The binder covers a patch of helix, loop and strand on a ribosome-associated protein from Actinomycetaceae. Aromatic side chains and a pair of glycines offer surfaces to pack against, while glutamates and an asparagine offer hydrogen bonds. The binder is a nanobody, and all three of its CDR loops take part.

Target sequence: MENYPVRLPIKLGQLLKLANFAESGAHARKLIESGEVTVNGQVETRRSHKLADGDVVSAGGYAVRVVEG

Starting nanobody: QVQLQESGGGLVQAGGSLRLSCTTSGFTSNPLEYSWFRQAPGEEREFVGAISWLGVFTDYADSVEGRFTISRDNAKNTFYLQMNSLKTEDTAVYYCARRTRPRGGRSKPEGYDVWGQGTQVTVSS

Predicted complex (target, then binder):
């Protein structure tokens, strides 16, 4: 699992776009709201959910650990 | 060993319909998404459409929207491209592709790490 360094706090939708899980904000919103994204193994449907250091974000079989960087 | 296999290509008259299948095998993880691309002679591979891992998000190239539909079988190793109202400009080799990790764009061939062999679709007037 890759560590993904970002400036925190970051919203889930922003992370998906920054880490290229999604090509646009609209794409990220659709993935999140449809239930395809998990944070720490739990489905998260709010694109404005704020991520913390050490959170694991996944879609499909690919995941990143968010780290303060 | 084959990991993506297209089938269902053939010759069809303009205005007709055809359904392509992509059977997946041998993967140890789920993809971000699966897609269809096509390539006409002398052209680059062109994005046709994509479906997310759980099947809840689909997207299509403007040239096929409203005519083509991507879907998944209840058997989870196959996805389809239903092509309706076919035109002669739809003639191409159709490829299924897998995007396993978030590299490149969803509509770009470079974003895909596994490809099928392709199946020919020929639309006659």
């Amino acid at each position: 699992m890759e560590n993904y360094p970002v400036r925190l706090p970051i919203k889930l939708g922003q992370l998906l776009k920054l880490a290229n899980f999604a090509e646009s904000g609209a794409h990220a919103r659709k993935l999140i709201e449809s239930g395809e994204v998990t944070v720490n193994g739990q489905v998260e449907t709010r694109r404005s959910h704020k991520l913390a250091d050490g959170d694991v974000v996944s879609a499909g079989g690919y995941a990143v650990r968010v780290v303060e960087g | 060993q084959v990991q993506l296999q297209e089938s269902g290509g053939g010759l069809v008259q303009a205005g007709g319909s055809l359904r392509l299948s992509c059977t997946t095998s041998g993967f140890t993880s789920n993809p971000l998404e699966y897609s269809w691309f096509r390539q006409a002679p002398g052209e680059e591979r062109e994005f046709v459409g994509a479906i997310s891992w759980l099947g809840v998000f689909t997207d299509y190239a403007d040239s096929v929207e409203g005519r083509f539909t991507i879907s998944r079988d209840n058997a989870k190793n196959t996805f389809y491209l239903q092509m309706n109202s076919l035109k002669t400009e739809d003639t191409a080799v159709y490829y299924c592709a897998r995007r396993t990790r978030p590299r490149g764009g969803r509509s770009k061939p470079e974003g895909y790490d596994v490809w099928g062999q392709g199946t020919q679709v020929t639309v006659s007037s």

Residues are numbered sequentially along each chain, without an antibody numbering scheme. All structures and binding effects here are computed, and none is measured. Each variant mutates the incumbent, the best nanobody so far.

## Variant 1: P102S

With P102S in CDR3, predicted affinity falls. The proline nestles against the target's N20, F21 and Y62, and its backbone hydrogen-bonds to N20. The variant cannot be placed reliably, so the explanation is an inference: serine offers the aromatic rings less nonpolar surface and probably loosens the loop. Proline stays.

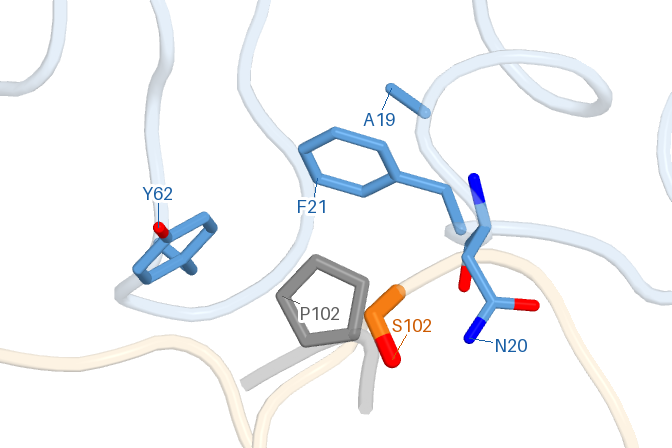
P102S laid onto the earlier pose, with the old side chain gray, the new one orange, and target residues A19, N20, F21 and Y62 blue. In every panel, a dashed line is a polar contact in that particular model; a bond that most other predictions lack is treated as absent in the text.

## Variant 2: R106Y

With R106Y, also in CDR3, predicted affinity rises. Like arginine, tyrosine lies against the target's E23 and H27 and bonds to E23 through its backbone. The new hydrogen bonds appear elsewhere, from binder E33 to target H27 and from the side chain of binder S107 to target E23. A rigid ring may organize these neighbours well enough to offset losing a positive charge beside a glutamate. This variant becomes the incumbent.

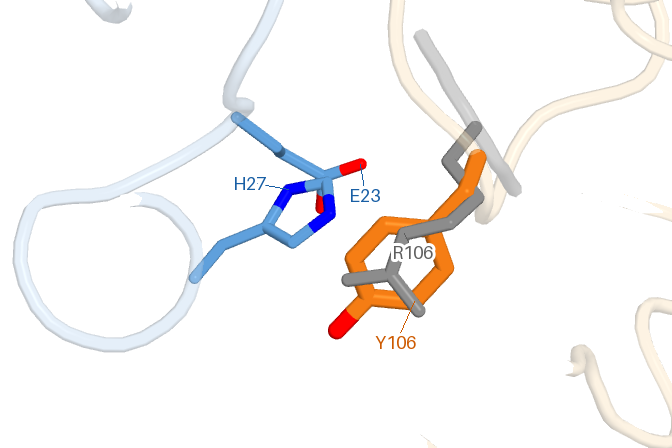
R106Y beside target residues E23 and H27.

## Variant 3: S52K

Predicted affinity falls sharply when CDR2 takes S52K. The serine hydroxyl hydrogen-bonds to target E36, which the neighbouring CDR2 backbone also grips. Lysine complements the glutamate's charge but is probably too long for so close an arrangement, though no dependable model shows where it goes. The incumbent keeps serine.

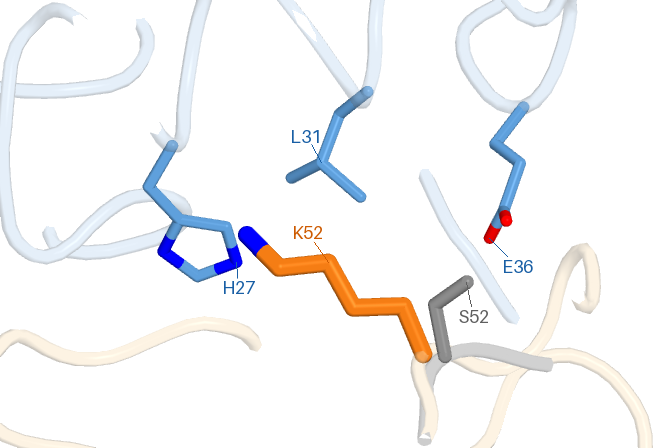
S52K superimposed on the earlier pose, with target residues H27, L31 and E36.

## Variant 4: E33D

The CDR1 mutation E33D brings a large fall in predicted affinity. In the incumbent, this glutamate hydrogen-bonds to target H27. Aspartate has the same charge on a chain one carbon shorter. Its contacts are uncertain, but the result suggests that reach matters here, and glutamate is retained.

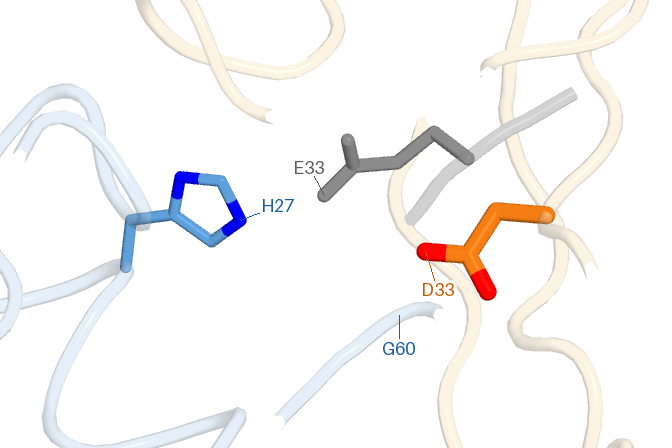
E33D with target residues H27 and G60.

## Variant 5: E33T and R99K

When E33T in CDR1 joins R99K in CDR3, predicted affinity falls steeply. Threonine is probably too short to replace the glutamate's bond to target H27. Binder R99 hydrogen-bonds to the backbone of target N20, and lysine keeps its charge without its broad, hydrogen-donating guanidinium group. No trustworthy complex emerges, and either loss could be responsible. Neither mutation is kept.

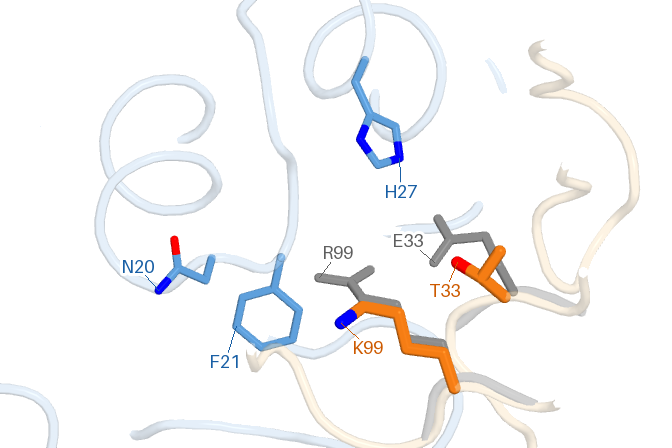
R99K and E33T near target residues N20, F21 and H27.

## Variant 6: L54K and R99Y

This variant pairs L54K in CDR2 with R99Y, and predicted affinity falls far below the incumbent's. The leucine rests against target E36 and bonds to it through the backbone, a bond lysine could in principle keep. Tyrosine seems less likely to reproduce the arginine's bond to target N20. The new geometry is unresolved, the effects cannot be separated, and both mutations are dropped.

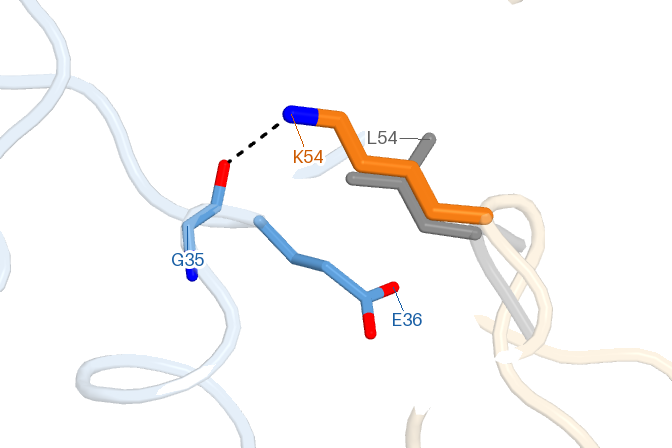
L54K next to target residues G35 and E36.

## Variant 7: N30S and R99Y

Combining N30S in CDR1 with R99Y makes predicted affinity fall heavily. Binder N30 sits against target G60 and shares a backbone hydrogen bond with G61. Serine would presumably cover less of that loop, although its placement is unclear. Every variant replacing R99 does badly, which implicates the arginine, but each carries a second mutation. The incumbent stands.

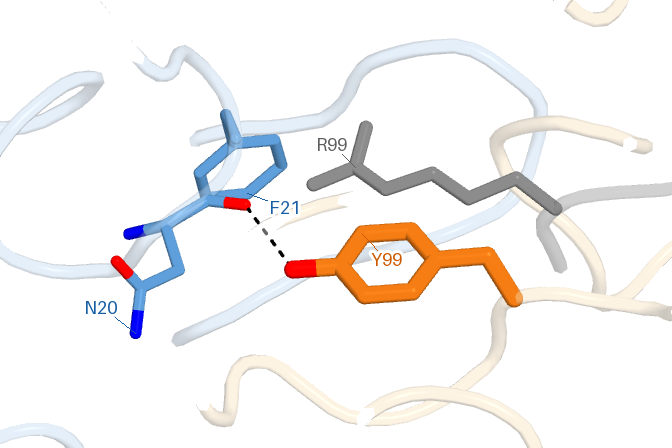
R99Y beside target residues N20 and F21.

## Variant 8: L54W and S107N

Predicted affinity falls with L54W in CDR2 and S107N in CDR3. Tryptophan puts a bulky ring where leucine meets target E36. Asparagine replaces a serine that holds target E23 through both backbone and hydroxyl. Crowding or a misaligned hydrogen bond could explain the loss, but the model is too uncertain to tell. Both mutations are set aside.

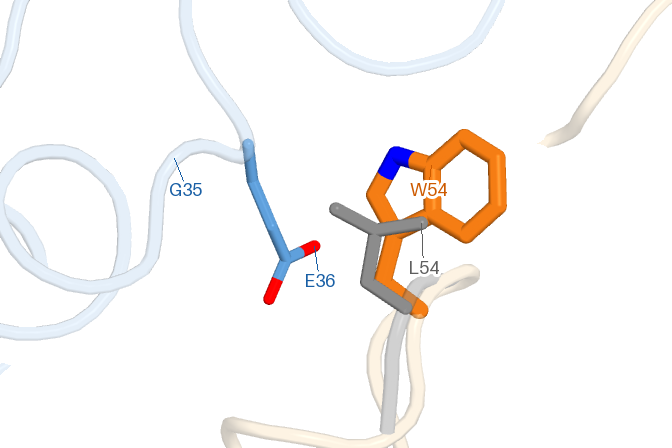
L54W with target residues G35 and E36.

## Variant 9: P102N and S107Q

Two CDR3 mutations, P102N and S107Q, produce a steep fall in predicted affinity. A polar amide replaces the proline lying against target N20, F21 and Y62, and a longer side chain replaces the serine bonded to target E23. Their new contacts cannot be established. The result fits the preference for proline seen with P102S, though glutamine may contribute. Neither is carried forward.

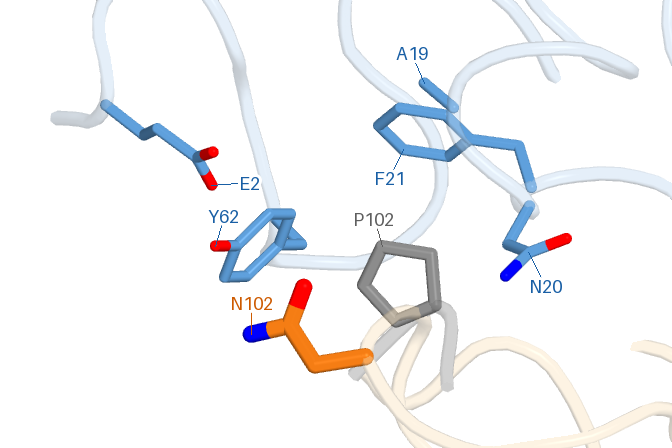
P102N overlaid on the earlier pose, with target residues including N20, F21 and Y62.

## Variant 10: P102Y and G104Y

With P102Y and G104Y in CDR3, predicted affinity falls a long way. Tyrosine might seem suited to the target's F21 and Y62, but it is much larger than the proline that fits there. Binder G104 only grazes target N20 in the incumbent, yet glycine may let the loop turn tightly. Without a reliable structure, overfilling and loop strain both remain plausible. The incumbent is unchanged.

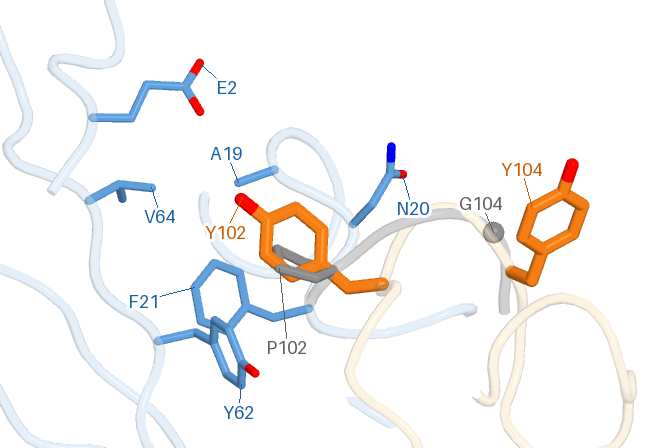
P102Y and G104Y among target residues including N20, F21 and Y62.

## Variant 11: S52R

S52R in CDR2 causes predicted affinity to fall sharply. It removes the hydroxyl bonded to target E36, and the model gives arginine no clear position. Both long, positive side chains have now fared badly as single mutations here, suggesting that a close fit matters more than a possible salt bridge. Serine remains.

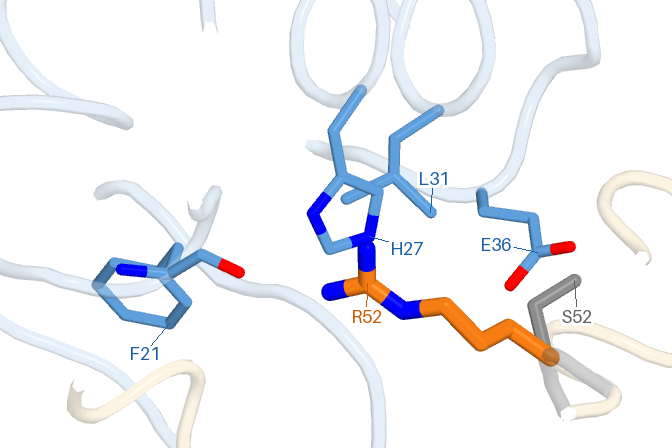
S52R laid onto the earlier pose, with target residues F21, H27, L31 and E36.

## Variant 12: N30Y and G105N

A large fall in predicted affinity follows N30Y in CDR1 with G105N in CDR3. Binder N30 lies close along target G60 and G61, where a ring may be hard to accommodate. Binder G105 only brushes target E23, so any cost there may come from loop shape. The binding arrangement is uncertain, and neither mutation is adopted.

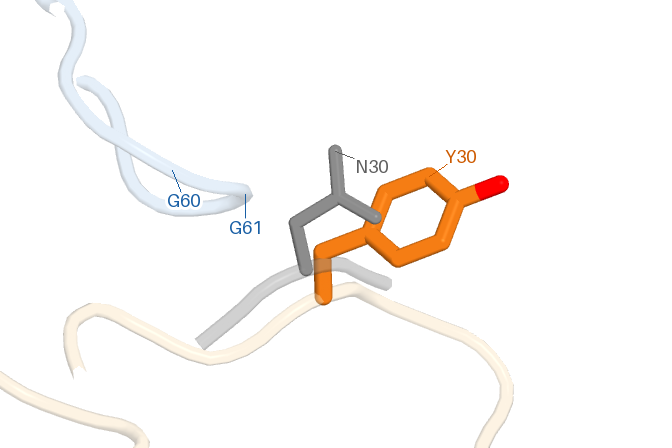
N30Y near target residues G60 and G61.

## Variant 13: L54K and Y106Q

When L54K accompanies Y106Q, predicted affinity falls. The variant gives up the leucine against target E36 and the ring against target E23 and H27. Both replacements are flexible and polar and may pack less snugly, but neither can be located with confidence or blamed alone. The incumbent holds.

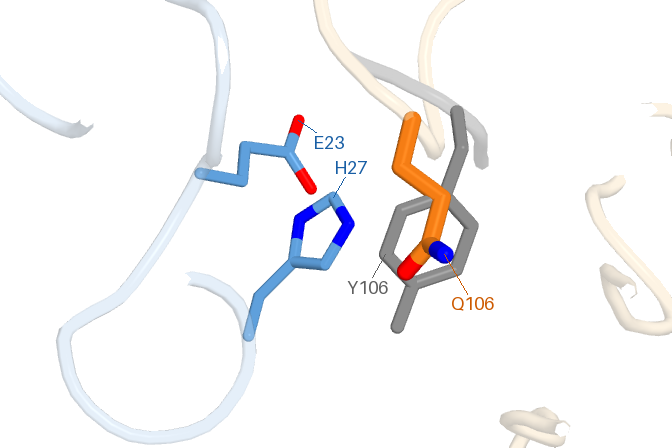
Y106Q with target residues E23 and H27.

## Variant 14: L32V and F57N

Predicted affinity falls greatly with L32V in CDR1 and F57N in CDR2. The leucine contacts target F21 and A59, while the phenylalanine lies along the target helix at H27 and K30. Both replacements have less nonpolar surface, so lost packing is a reasonable inference, although no firm model confirms it. Both are discarded.

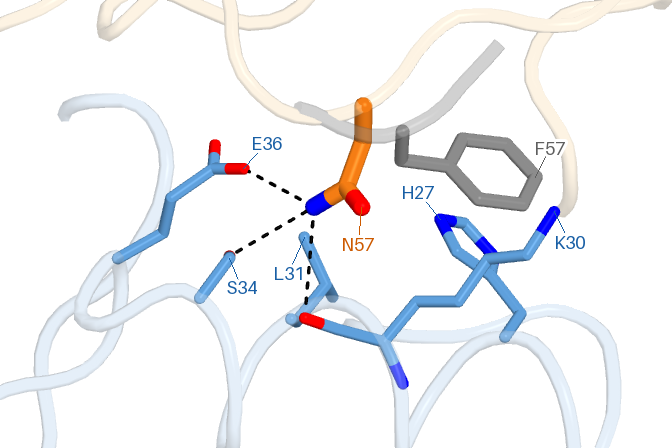
F57N with target residues H27, K30, L31, S34 and E36.

## Variant 15: Y106N

On its own, Y106N in CDR3 makes predicted affinity fall steeply. Asparagine's contacts are undetermined, but it is probably too short to span target E23 and H27 as tyrosine and arginine do. That reading also fits the milder loss in the variant containing the longer glutamine. Tyrosine stays.

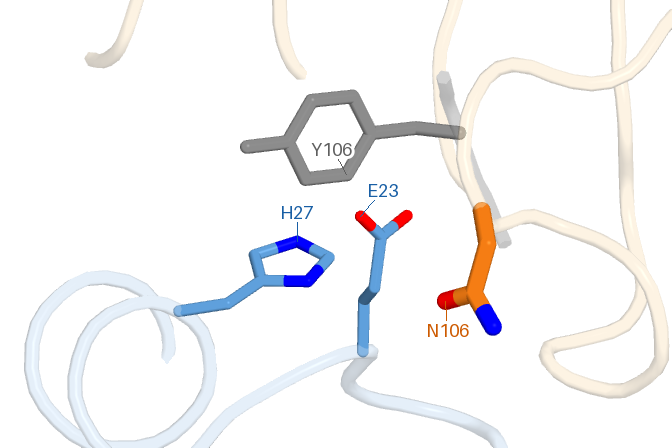
Y106N superimposed on the earlier pose, beside target residues E23 and H27.

## Variant 16: S29T and V56G

With S29T in CDR1 and V56G in CDR2, predicted affinity rises sharply. Threonine, like serine before it, only skims target G61. Valine's packing against target S34 and E36 disappears, while the backbones of binder G55 and G56 form hydrogen bonds to E36 that the incumbent lacks. Glycine's flexibility may let the loop curl around the carboxylate. The contacts point toward V56G, but no variant separates the two mutations. Both are carried forward.

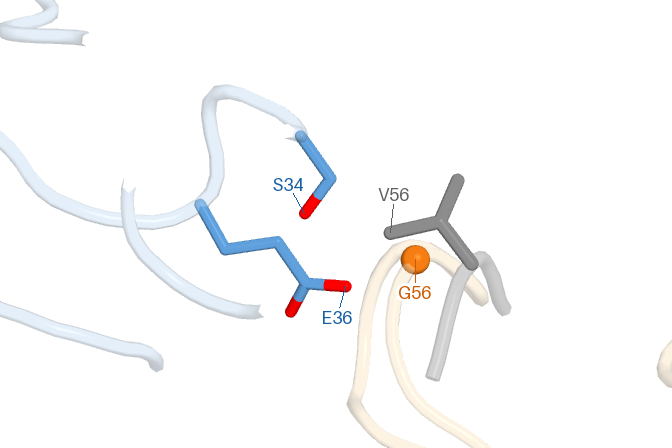
V56G beside target residues S34 and E36.

## What the target wants

The best design carries S29T, V56G and R106Y. Its predicted affinity is far above that of the start, and its interface is modelled with moderate confidence.

Final nanobody: QVQLQESGGGLVQAGGSLRLSCTTSGFTTNPLEYSWFRQAPGEEREFVGAISWLGGFTDYADSVEGRFTISRDNAKNTFYLQMNSLKTEDTAVYYCARRTRPRGGYSKPEGYDVWGQGTQVTVSS

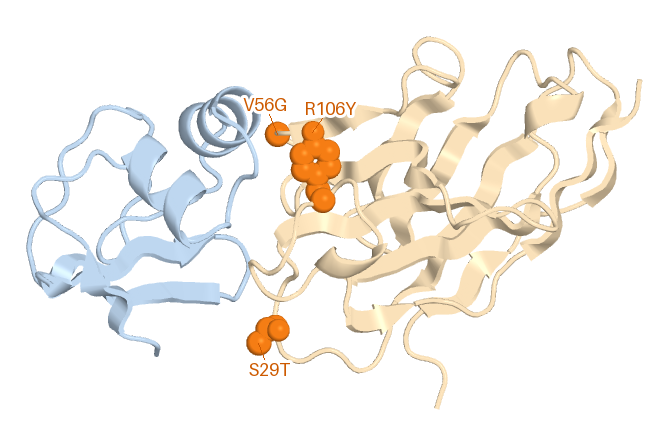
The whole final complex, with the target pale blue, the binder pale orange and the side chains that differ from the start as orange spheres.

The predictions favor a CDR2 that surrounds target E36 with hydrogen bonds, from the small hydroxyl of S52 and the backbone of W53 through G56. Beside it, binder F57 supplies an aromatic face for the target helix. In CDR1, they favor keeping a compact N30 against the target's glycine pair, a hydrophobic L32 against target F21 and A59, and E33 with enough length to reach target H27.

In CDR3, the favored design has R99 donating hydrogen bonds to the backbone of target N20 and F21, R101 against target Y62, and a compact, nonpolar P102 against both target rings. Binder Y106 lays a broad ring across target E23 and H27, and S107 adds a hydroxyl for E23. The evidence is clearest at binder positions 33, 52, 102 and 106, where single mutations isolate the effect.

The predictions argue against long, positive side chains at binder position 52, shortening at 33 or 106, and replacing the proline at 102. Less directly, they also disfavor losing R99, shrinking L32 and F57, or adding bulk at the CDR3 glycines.